# A minibinder on the helix and strand surface of RibD

The binder covers a patch of RibD, a riboflavin biosynthesis protein from Bacillaceae, where nonpolar side chains from a pair of strands lie between helices, with charged residues around the rim. All structures and binding outcomes described here come from calculation, not from experiment.

Target sequence: MNRKGRLHLENQYMKLAIDLAKQTVGQTSPNPVVGAVIVKNHEIIGMGAHLKAGEPHAERHALEMAKRNAVGATMYVTLEPCSHHGRTPPCADAVIASGISKVVIASMDPNPKVAGNGIEKLRQAKIEVEVGVMKEEADQLNRVFFHYIRTGTPYVTLKTASSIDGKIATTSGESKWITGEAARLDVHELRYEHDAILVGVETVLKDDPLLTTRLNDGGKSPIRIVLDRQLRIPVQAKMLHDNEAKTWIMTTNRASLDKITQIENKNVKVFVLKNESLAIKELLQVIGKEQVTSLLVEGGGTVNDSFLRAGKFQRLVKYLAPVIIGGASAASSFSGEGIQLLKDAPRLALLSIDKLGQDLKLIYEKKEE

Starting binder, a 65-residue minibinder: SRRRMRKLVPVLKYVGSFATKEGALKLIDEFFEIAAPDLPYRERRELAEEAKKEAIEFFEKIKER

Computed backbone of the complex, before any changes:
């Protein structure tokens, strides 16, 4: 087989490992998503994905399938095997013990303190290691984990759903439904993929929402976070009583202590922040300390403006309906103070466009300055 | 959960690009036995059969060339 044919096969094996890992997005937190494929004599003899935090890693699943056939085989893995001894033996040690002769790795560990340690351990055991096969795709696969490890704060996705002209309600306040059924179902996939969802208290006051994941065959619901500076949330709000998911209220010292006591329970927690304005930077630090790695902001225009002005978002998901609402006073996707100068407006890169019924789903990533 | 496992079904058909038909079907069976131990046997079998059906269709498609 020539060099070009070998590279094609290696990419194909790694592609399968990446595709396996993709199916677990949002479900392994705080762990990364990982996929692995074991190959011997041009045949797949084992496959694995990391399916749930606390369960065995992708490498161990693949090795369990391969059994003794792993001797002399090549493992394709999306992320550098761990080298640290914790509650379970490191995956690098399991690979060494299995008789694997070569490991092909897409992404290195994002933590600079340990990056390359798994690779070094494998090489010291005389295992051939190739790094960087499909690196770009694998890095995108774990963008949430990488962001969280590097910053200690969640990866923030802003979600908007609007008319073609950017309105989320009419001047009279009508807002249901601007997007079609396919787009509304897709929002539940976004919720499924995130550790937490965030809204302002005005949304709760207006809509009394559940904010749960409602998919045909189930799915985990995110932690429901409400920004509520004065603790105005109605004590009867559905999300405080339904026990479908945890609810966190982010408030300030303006909150009534009696009301905090009244609404807190095993599923409802009130965080009293030091900053009276609920500054986004401090909010994200608190959320990150609770090990939330991804945050979906389904805020109204004011909440969206706060994240915009703070510069604290990485991705925008926009659902765009083929309707024109108009009206100078109609609610917009972004409101509040806004950006004062064009040079200060964040720039975005378009990642994808998908048609959902008659609506468009646009995914943008914020460009670094 | 069943949803987590069901999302893997359409991906497993691509094993057919790298194995014999019999080999691919065996790998799919083993994958669901190892990766989904918490699902009842009936559900694991249903998912595996669904994935094997897709793999057979995919294998026949690439063989037609």
């Amino acid at each position: 087989m020539n060099r070009k044919g070998r590279l094609h096969l290696e990419n194909q094996y790694m592609k399968l490992a990446i595709d396996l890992a993709k199916q677990t997005v949002g479900q392994t937190s705080p762990n990364p998503v990982v996929g692995a494929v074991i190959v011997k004599n041009h045949e797949i003899i084992g496959m694995g994905a990391h399916l749930k935090a606390g369960e065995p890693h992708a490498e161990r699943h693949a090795l369990e399938m391969a059994k003794r056939n792993a001797v002399g085989a090549t493992m394709y893995v999306t992320l550098e095997p761990c080298s640290h001894h914790g509650r379970t033996p490191p995956c690098a040690d399991a690979v060494i013990a299995s008789g694997i002769s070569k490991v092909v790795i897409a992404s290195m560990d994002p933590n600079p303190k340990v990056a390359g340690n798994g690779i070094e351990k494998l090489r010291q055991a005389k295992i051939e290691v190739e790094v960087g096969v499909m690196k770009e795709e694998a890095d995108q696969l774990n963008r949430v984990f990488f962001h969280y490890i590097r910053t200690g704060t969640p990866y923030v996705t802003l979600k908007t759903a609007s008319s073609i002209d950017g309105k989320i309600a009419t001047t009279s306040g009508e807002s249901k439904w601007i997007t079609g059924e396919a787009a509304r179902l897709d929002v539940h996939e976004l919720r499924y993929e995130h550790d937490a969802i965030l809204v302002g208290v005005e949304t709760v006051l207006k809509d009394d929402p559940l904010l749960t994941t409602r998919l045909n065959d189930g799915g985990k619901s995110p932690i429901r976070i409400v920004l509520d500076r004065q603790l105005r949330i109605p004590v009867q709000a559905k999300m405080l009583h339904d026990n479908e998911a945890k609810t966190w209220i982010m408030t300030t010292n303006r909150a009534s202590l009696d009301k905090i006591t009244q609404i807190e329970n095993k599923n409802v927690k009130v965080f009293v922040l030091k900053n009276e304005s609920l500054a986004i930077k401090e909010l994200l630090q608190v959320i990150g300390k609770e090990q939330v790695t991804s945050l979906l902001v389904e805020g109204g225009g004011t909440v969206n403006d706060s994240f915009l002005r703070a510069g604290k978002f990485q991705r925008l998901v926009k659902y765009l309906a083929p309707v024109i609402i108009g009206g100078a006073s109609a609610a917009s996707s972004f409101s509040g103070e806004g950006i004062q100068l064009l040079k200060d407006a964040p720039r975005l890169a378009l990642l994808s466009i998908d048609k959902l019924g008659q609506d468009l789903k646009l995914i943008y990533e914020k460009k670094e300055e | 959960s069943r949803r987590r496992m069901r999302k893997l079904v359409p991906v497993l058909k691509y094993v057919g690009s790298f194995a014999t038909k019999e080999g691919a079907l065996k790998l799919i069976d083993e994958f669901f036995e190892i990766a989904a131990p918490d699902l009842p046997y009936r559900e694991r079998r249903e998912l595996a059969e669904e994935a094997k059906k897709e793999a057979i269709e995919f294998f026949e498609k690439i063989k037609e060339r």

Binder helix 1 lays L8, V11, L12, V15 and F18 across target L20, Q23, M47, Y13 and I44. Binder helix 2 brings L27, F31 and I34 against target I44, I45, M47 and M65. Near the binder's N terminus, R3 and R6 pair with the acidic rim, R3 with target E189 and both with target D217. Each variant is made from the working design, the best so far, and compared with it.

## The nonpolar face and its rim

The first variant combines R2E and F31Y. Binder R2 has no steady target contact, while F31 rests on target M47 and M65. The pair is predicted to be strongly harmful, and no reliable bound arrangement emerges. An acid near the target's acidic rim could be unfavorable, as could a hydroxyl between methionines, but the effects cannot be separated.

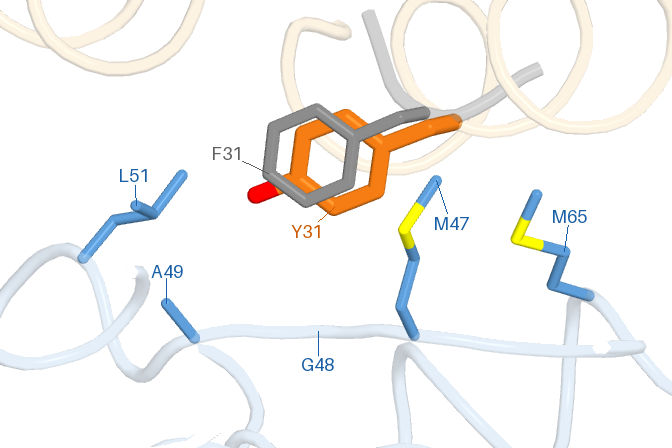
F31Y near target M47, L51 and M65, with the old side chain gray, the new one orange and target residues blue. These views use one predicted model apiece and draw its polar contacts as dashes; the discussion ignores those that don't recur across predictions.

Next come E30Q and E64R. Binder E30 leans on target M65, and binder E64, in helix 3, makes no lasting contact. Predicted binding is reduced, and the binder's placement becomes uncertain. Both replacements remove negative charge, but the contacts do not explain the loss.

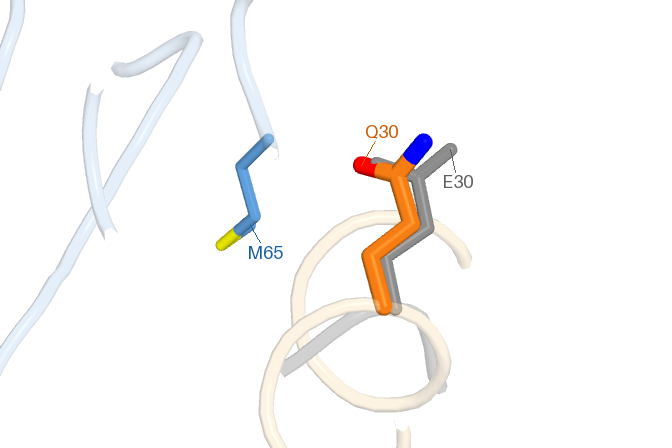
E30Q beside target M65.

L8V alone alters a binder leucine that sits against target L20 and Q23. This replacement is predicted to be severely deleterious, with no convincing docked structure. Valine is shorter and less comfortable in a helix, so it probably fails to fill the space over target L20.

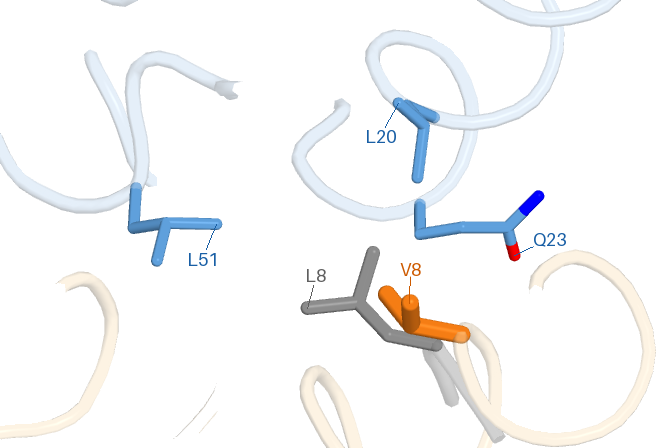
L8V with target L20, Q23 and L51.

In helix 2, L27Y replaces a leucine that touches target I44, I45 and M65. The variant is predicted to be harmful. The tyrosine keeps those neighbors and adds a hydrogen bond to target E43, while binder F18 picks up target L9 and binder D38 is no longer close to the like-charged target E55. These apparent gains leave the result unexplained, though the ring may fit less comfortably than leucine.

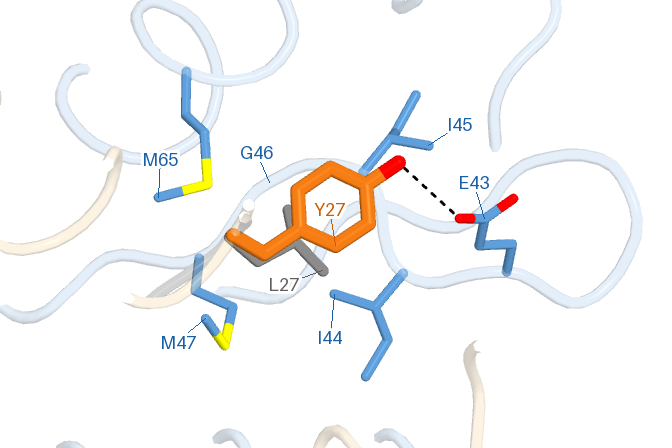
L27Y among target E43, I44, I45 and M65.

R4K arrives with F31M. Binder R4 touches target L51 and K52 and hydrogen-bonds to the L51 backbone, while F31 covers the two target methionines. Predicted binding is greatly reduced, and the complex cannot be modelled with confidence. Lysine keeps the charge without arginine's spread of hydrogen-bond donors, and methionine gives up a rigid ring, so either could be responsible. The starting sequence remains the working design.

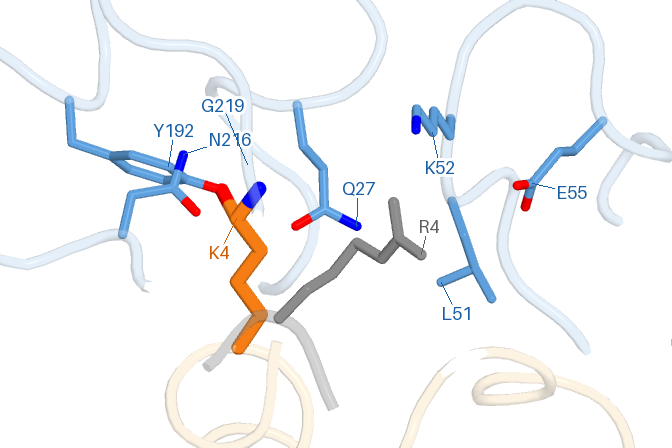
R4K near target L51, K52 and E55.

## The helix ends and connecting loops

Y14R, in helix 1, and A19E, in the following loop, change two binder residues with no steady target contact. Together they are predicted to be helpful, and this variant becomes the working design. Binder R14 forms a salt bridge with target D19. Binder E19 lies against target E43 and I44 and hydrogen-bonds to the I44 backbone. Elsewhere, binder K7 pairs with target E189, and L27 loses target M65. Both new side chains plausibly help by recruiting polar partners beside the nonpolar patch, though neither is tested alone.

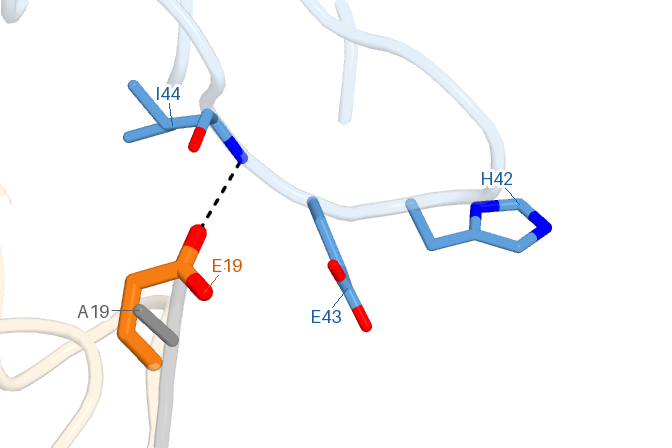
A19E alongside target H42, E43 and I44.

The next variant carries M5D and P37H. Binder M5 rests on target L51, and P37, in the loop after helix 2, only grazes target E55. The combination is predicted to be highly deleterious and yields no trustworthy binding mode. Putting a carboxylate against leucine is the more obvious chemical cost, but the histidine may contribute.

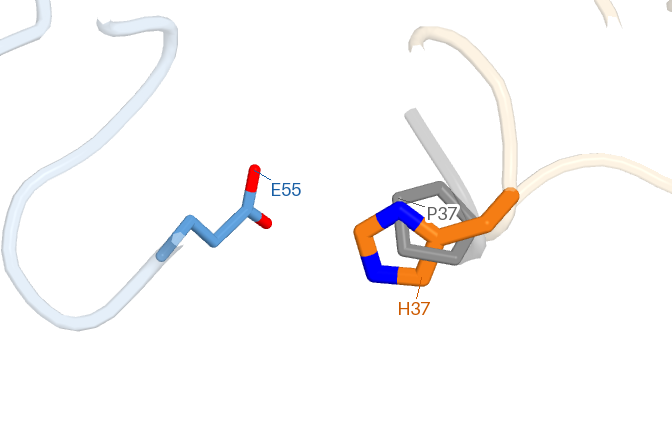
P37H near target E55.

F18Y and E19R alter adjacent binder residues: F18 contacts target Q12, Y13 and I44, and E19 contacts target E43 and I44. Predicted binding is sharply reduced. Y18 loses target Q12, and R19 keeps the backbone hydrogen bond to I44 but leaves target E43. New contacts from binder R4, L27 and E30 to target T24, M65 and K67, respectively, do not compensate. The added hydroxyl or the long arginine may disturb the fit around target I44.

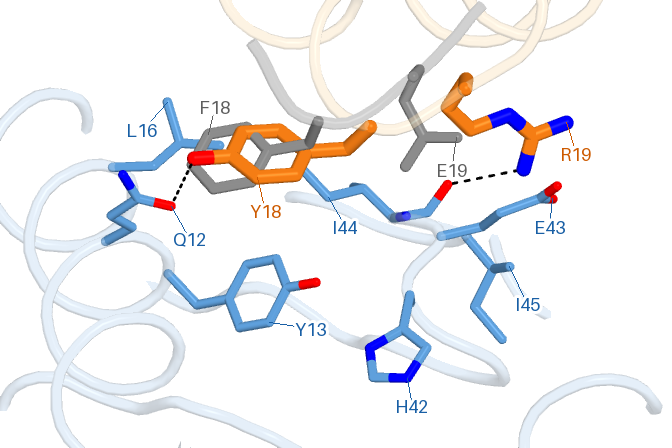
F18Y and E19R with target Q12, Y13, E43 and I44.

## The packing face of helix 1

L8F is paired with E19Q. Binder L8 sits on target L20 and Q23, and E19 on target E43 and I44. Predicted binding is improved, so both replacements pass into the working design. F8 keeps the leucine's partners and reaches target A49 and L51, although binder M5 loses L51. Q19 retains the hydrogen bond to the I44 backbone. Fuller packing at position 8 would fit the earlier valine result, but removing a negative charge near target E43 could also account for the gain.

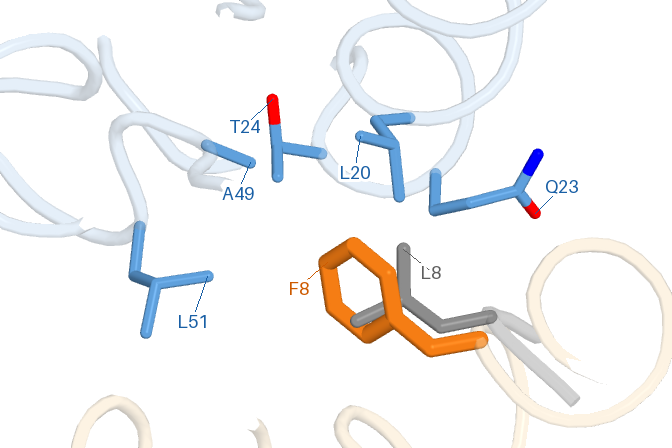
L8F among target L20, Q23, A49 and L51.

L12I and F18V follow. Binder L12 touches target M47, and F18 now contacts target Q12, Y13, L16 and I44. This variant is predicted to be deleterious. I12 still meets M47 and binder F31 gains target L20, but V18 falls short of target L16. The smaller side chain probably covers less surface, and two new beta-branched residues may also weaken the helix.

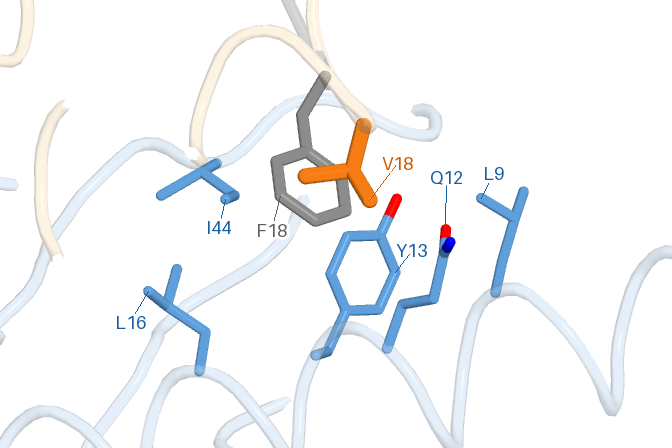
F18V with target Q12, Y13, L16 and I44.

Another variant joins F18L to F31Y, changing the binder rings that lie on target Q12, Y13, L16 and I44 and on target M47 and M65, respectively. It is predicted to be harmful. The binder docks differently, with L18 against target T24 and making a backbone hydrogen bond to target Y192, and Y31 against target I44 and M47. The phenylalanines may help set the original orientation, but the shift cannot be assigned to either replacement.

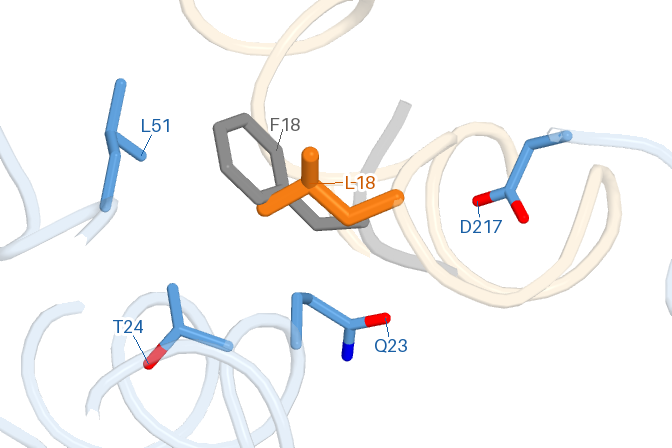
F18L near target Q23, T24, L51 and D217, with the old binder overlaid on the new pose.

F8Y comes together with L12I. Binder F8 spans target L20, Q23, A49 and L51, while L12 contacts target M47. Predicted binding is much reduced. All these contacts survive, and Y8 adds a hydrogen bond to the target L20 backbone. That bond may not repay the cost of stripping water from the hydroxyl. However, L12I appears here and in an earlier unfavorable variant, never alone, so it is also suspect.

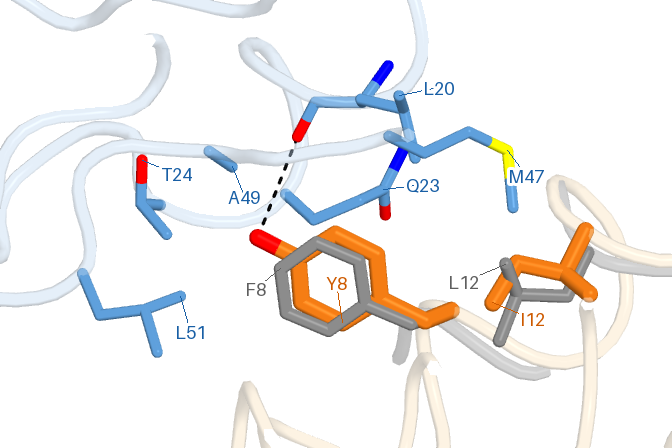
F8Y and L12I with target L20, Q23, M47, A49 and L51.

## In and around helix 2

P37K replaces a binder loop proline that has no steady target contact in the working design. The replacement is predicted to be beneficial and is carried forward. K37 makes no steady contact either, although binder M5 regains target L51. The contacts offer no direct explanation. A more flexible loop might let the binder settle, or the positive charge might offset repulsion between binder D38 and target E55.

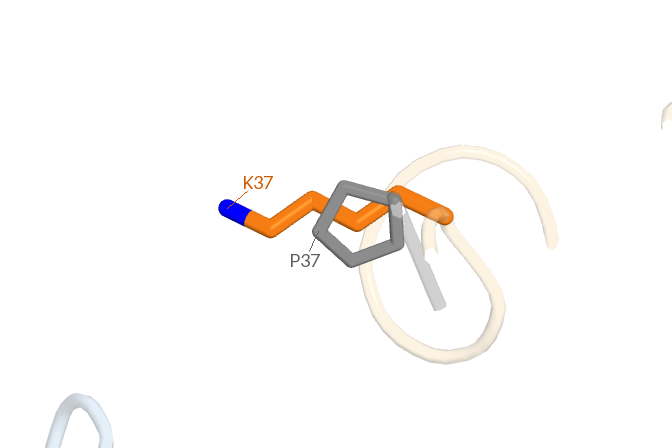
P37K, with no target residue close enough to be drawn.

G23K and F31Y change a helix 2 glycine with no steady target contact and a ring now lying on target L20 and M47. Predicted binding is essentially unchanged, and the working design stays as it is. Binder K23 forms a salt bridge with target E43, while Y31 contacts target M47 and M65. Meanwhile binder R4 loses its hydrogen bond to target L51, M5 loses that same leucine, and E30 leaves target M65. Gains and losses may cancel, so tyrosine at position 31 appears tolerable in at least this setting.

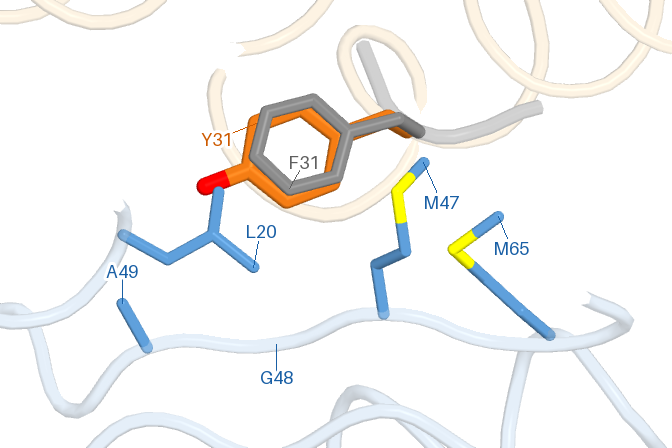
F31Y with target L20, M47 and M65.

## The assembled interface

The best design overall is the P37K variant, which differs from the start by L8F, Y14R, A19Q and P37K. Its predicted binding is greatly improved over the starting binder, and its interface is modelled with confidence.

Final binder sequence: SRRRMRKFVPVLKRVGSFQTKEGALKLIDEFFEIAAKDLPYRERRELAEEAKKEAIEFFEKIKER

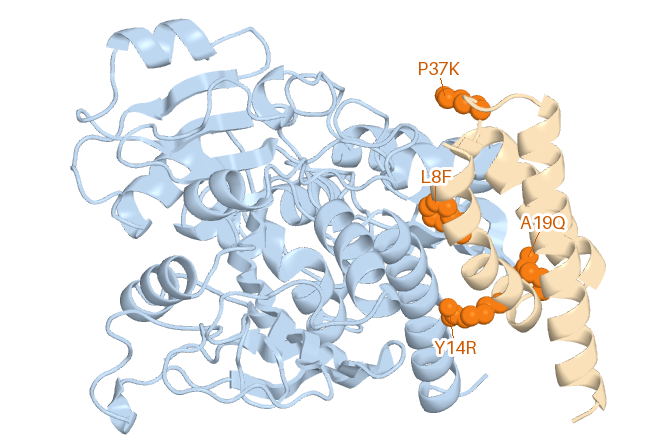
The final complex, with the target pale blue, the binder pale orange and side chains that differ from the start shown as orange spheres.

The predictions favor a well-filled nonpolar center. Binder position 8 fares best as phenylalanine, reaching from target L20 to L51, and F18 covers target Y13 and I44. Binder V11, L12, V15, L27, F31 and I34 complete the packing over target L20, I44, I45, M47 and M65.

At the rim, the favored design places binder R3 against target E189, R14 against target D19, and R4 and Q19 where they can hydrogen-bond to the target backbone at L51 and I44. It keeps a nonpolar M5 on target L51 and has lysine at position 37, whose benefit seems indirect.

The clearest replacements to avoid, according to the predictions, are valine at binder position 8 and tyrosine at 27. Evidence from paired replacements also argues, less firmly, against shrinking F18, adding hydroxyls at 8 or 18, isoleucine at 12, and acids at 2 or 5. On this surface, an extra hydrogen bond or salt bridge does not by itself ensure better predicted binding.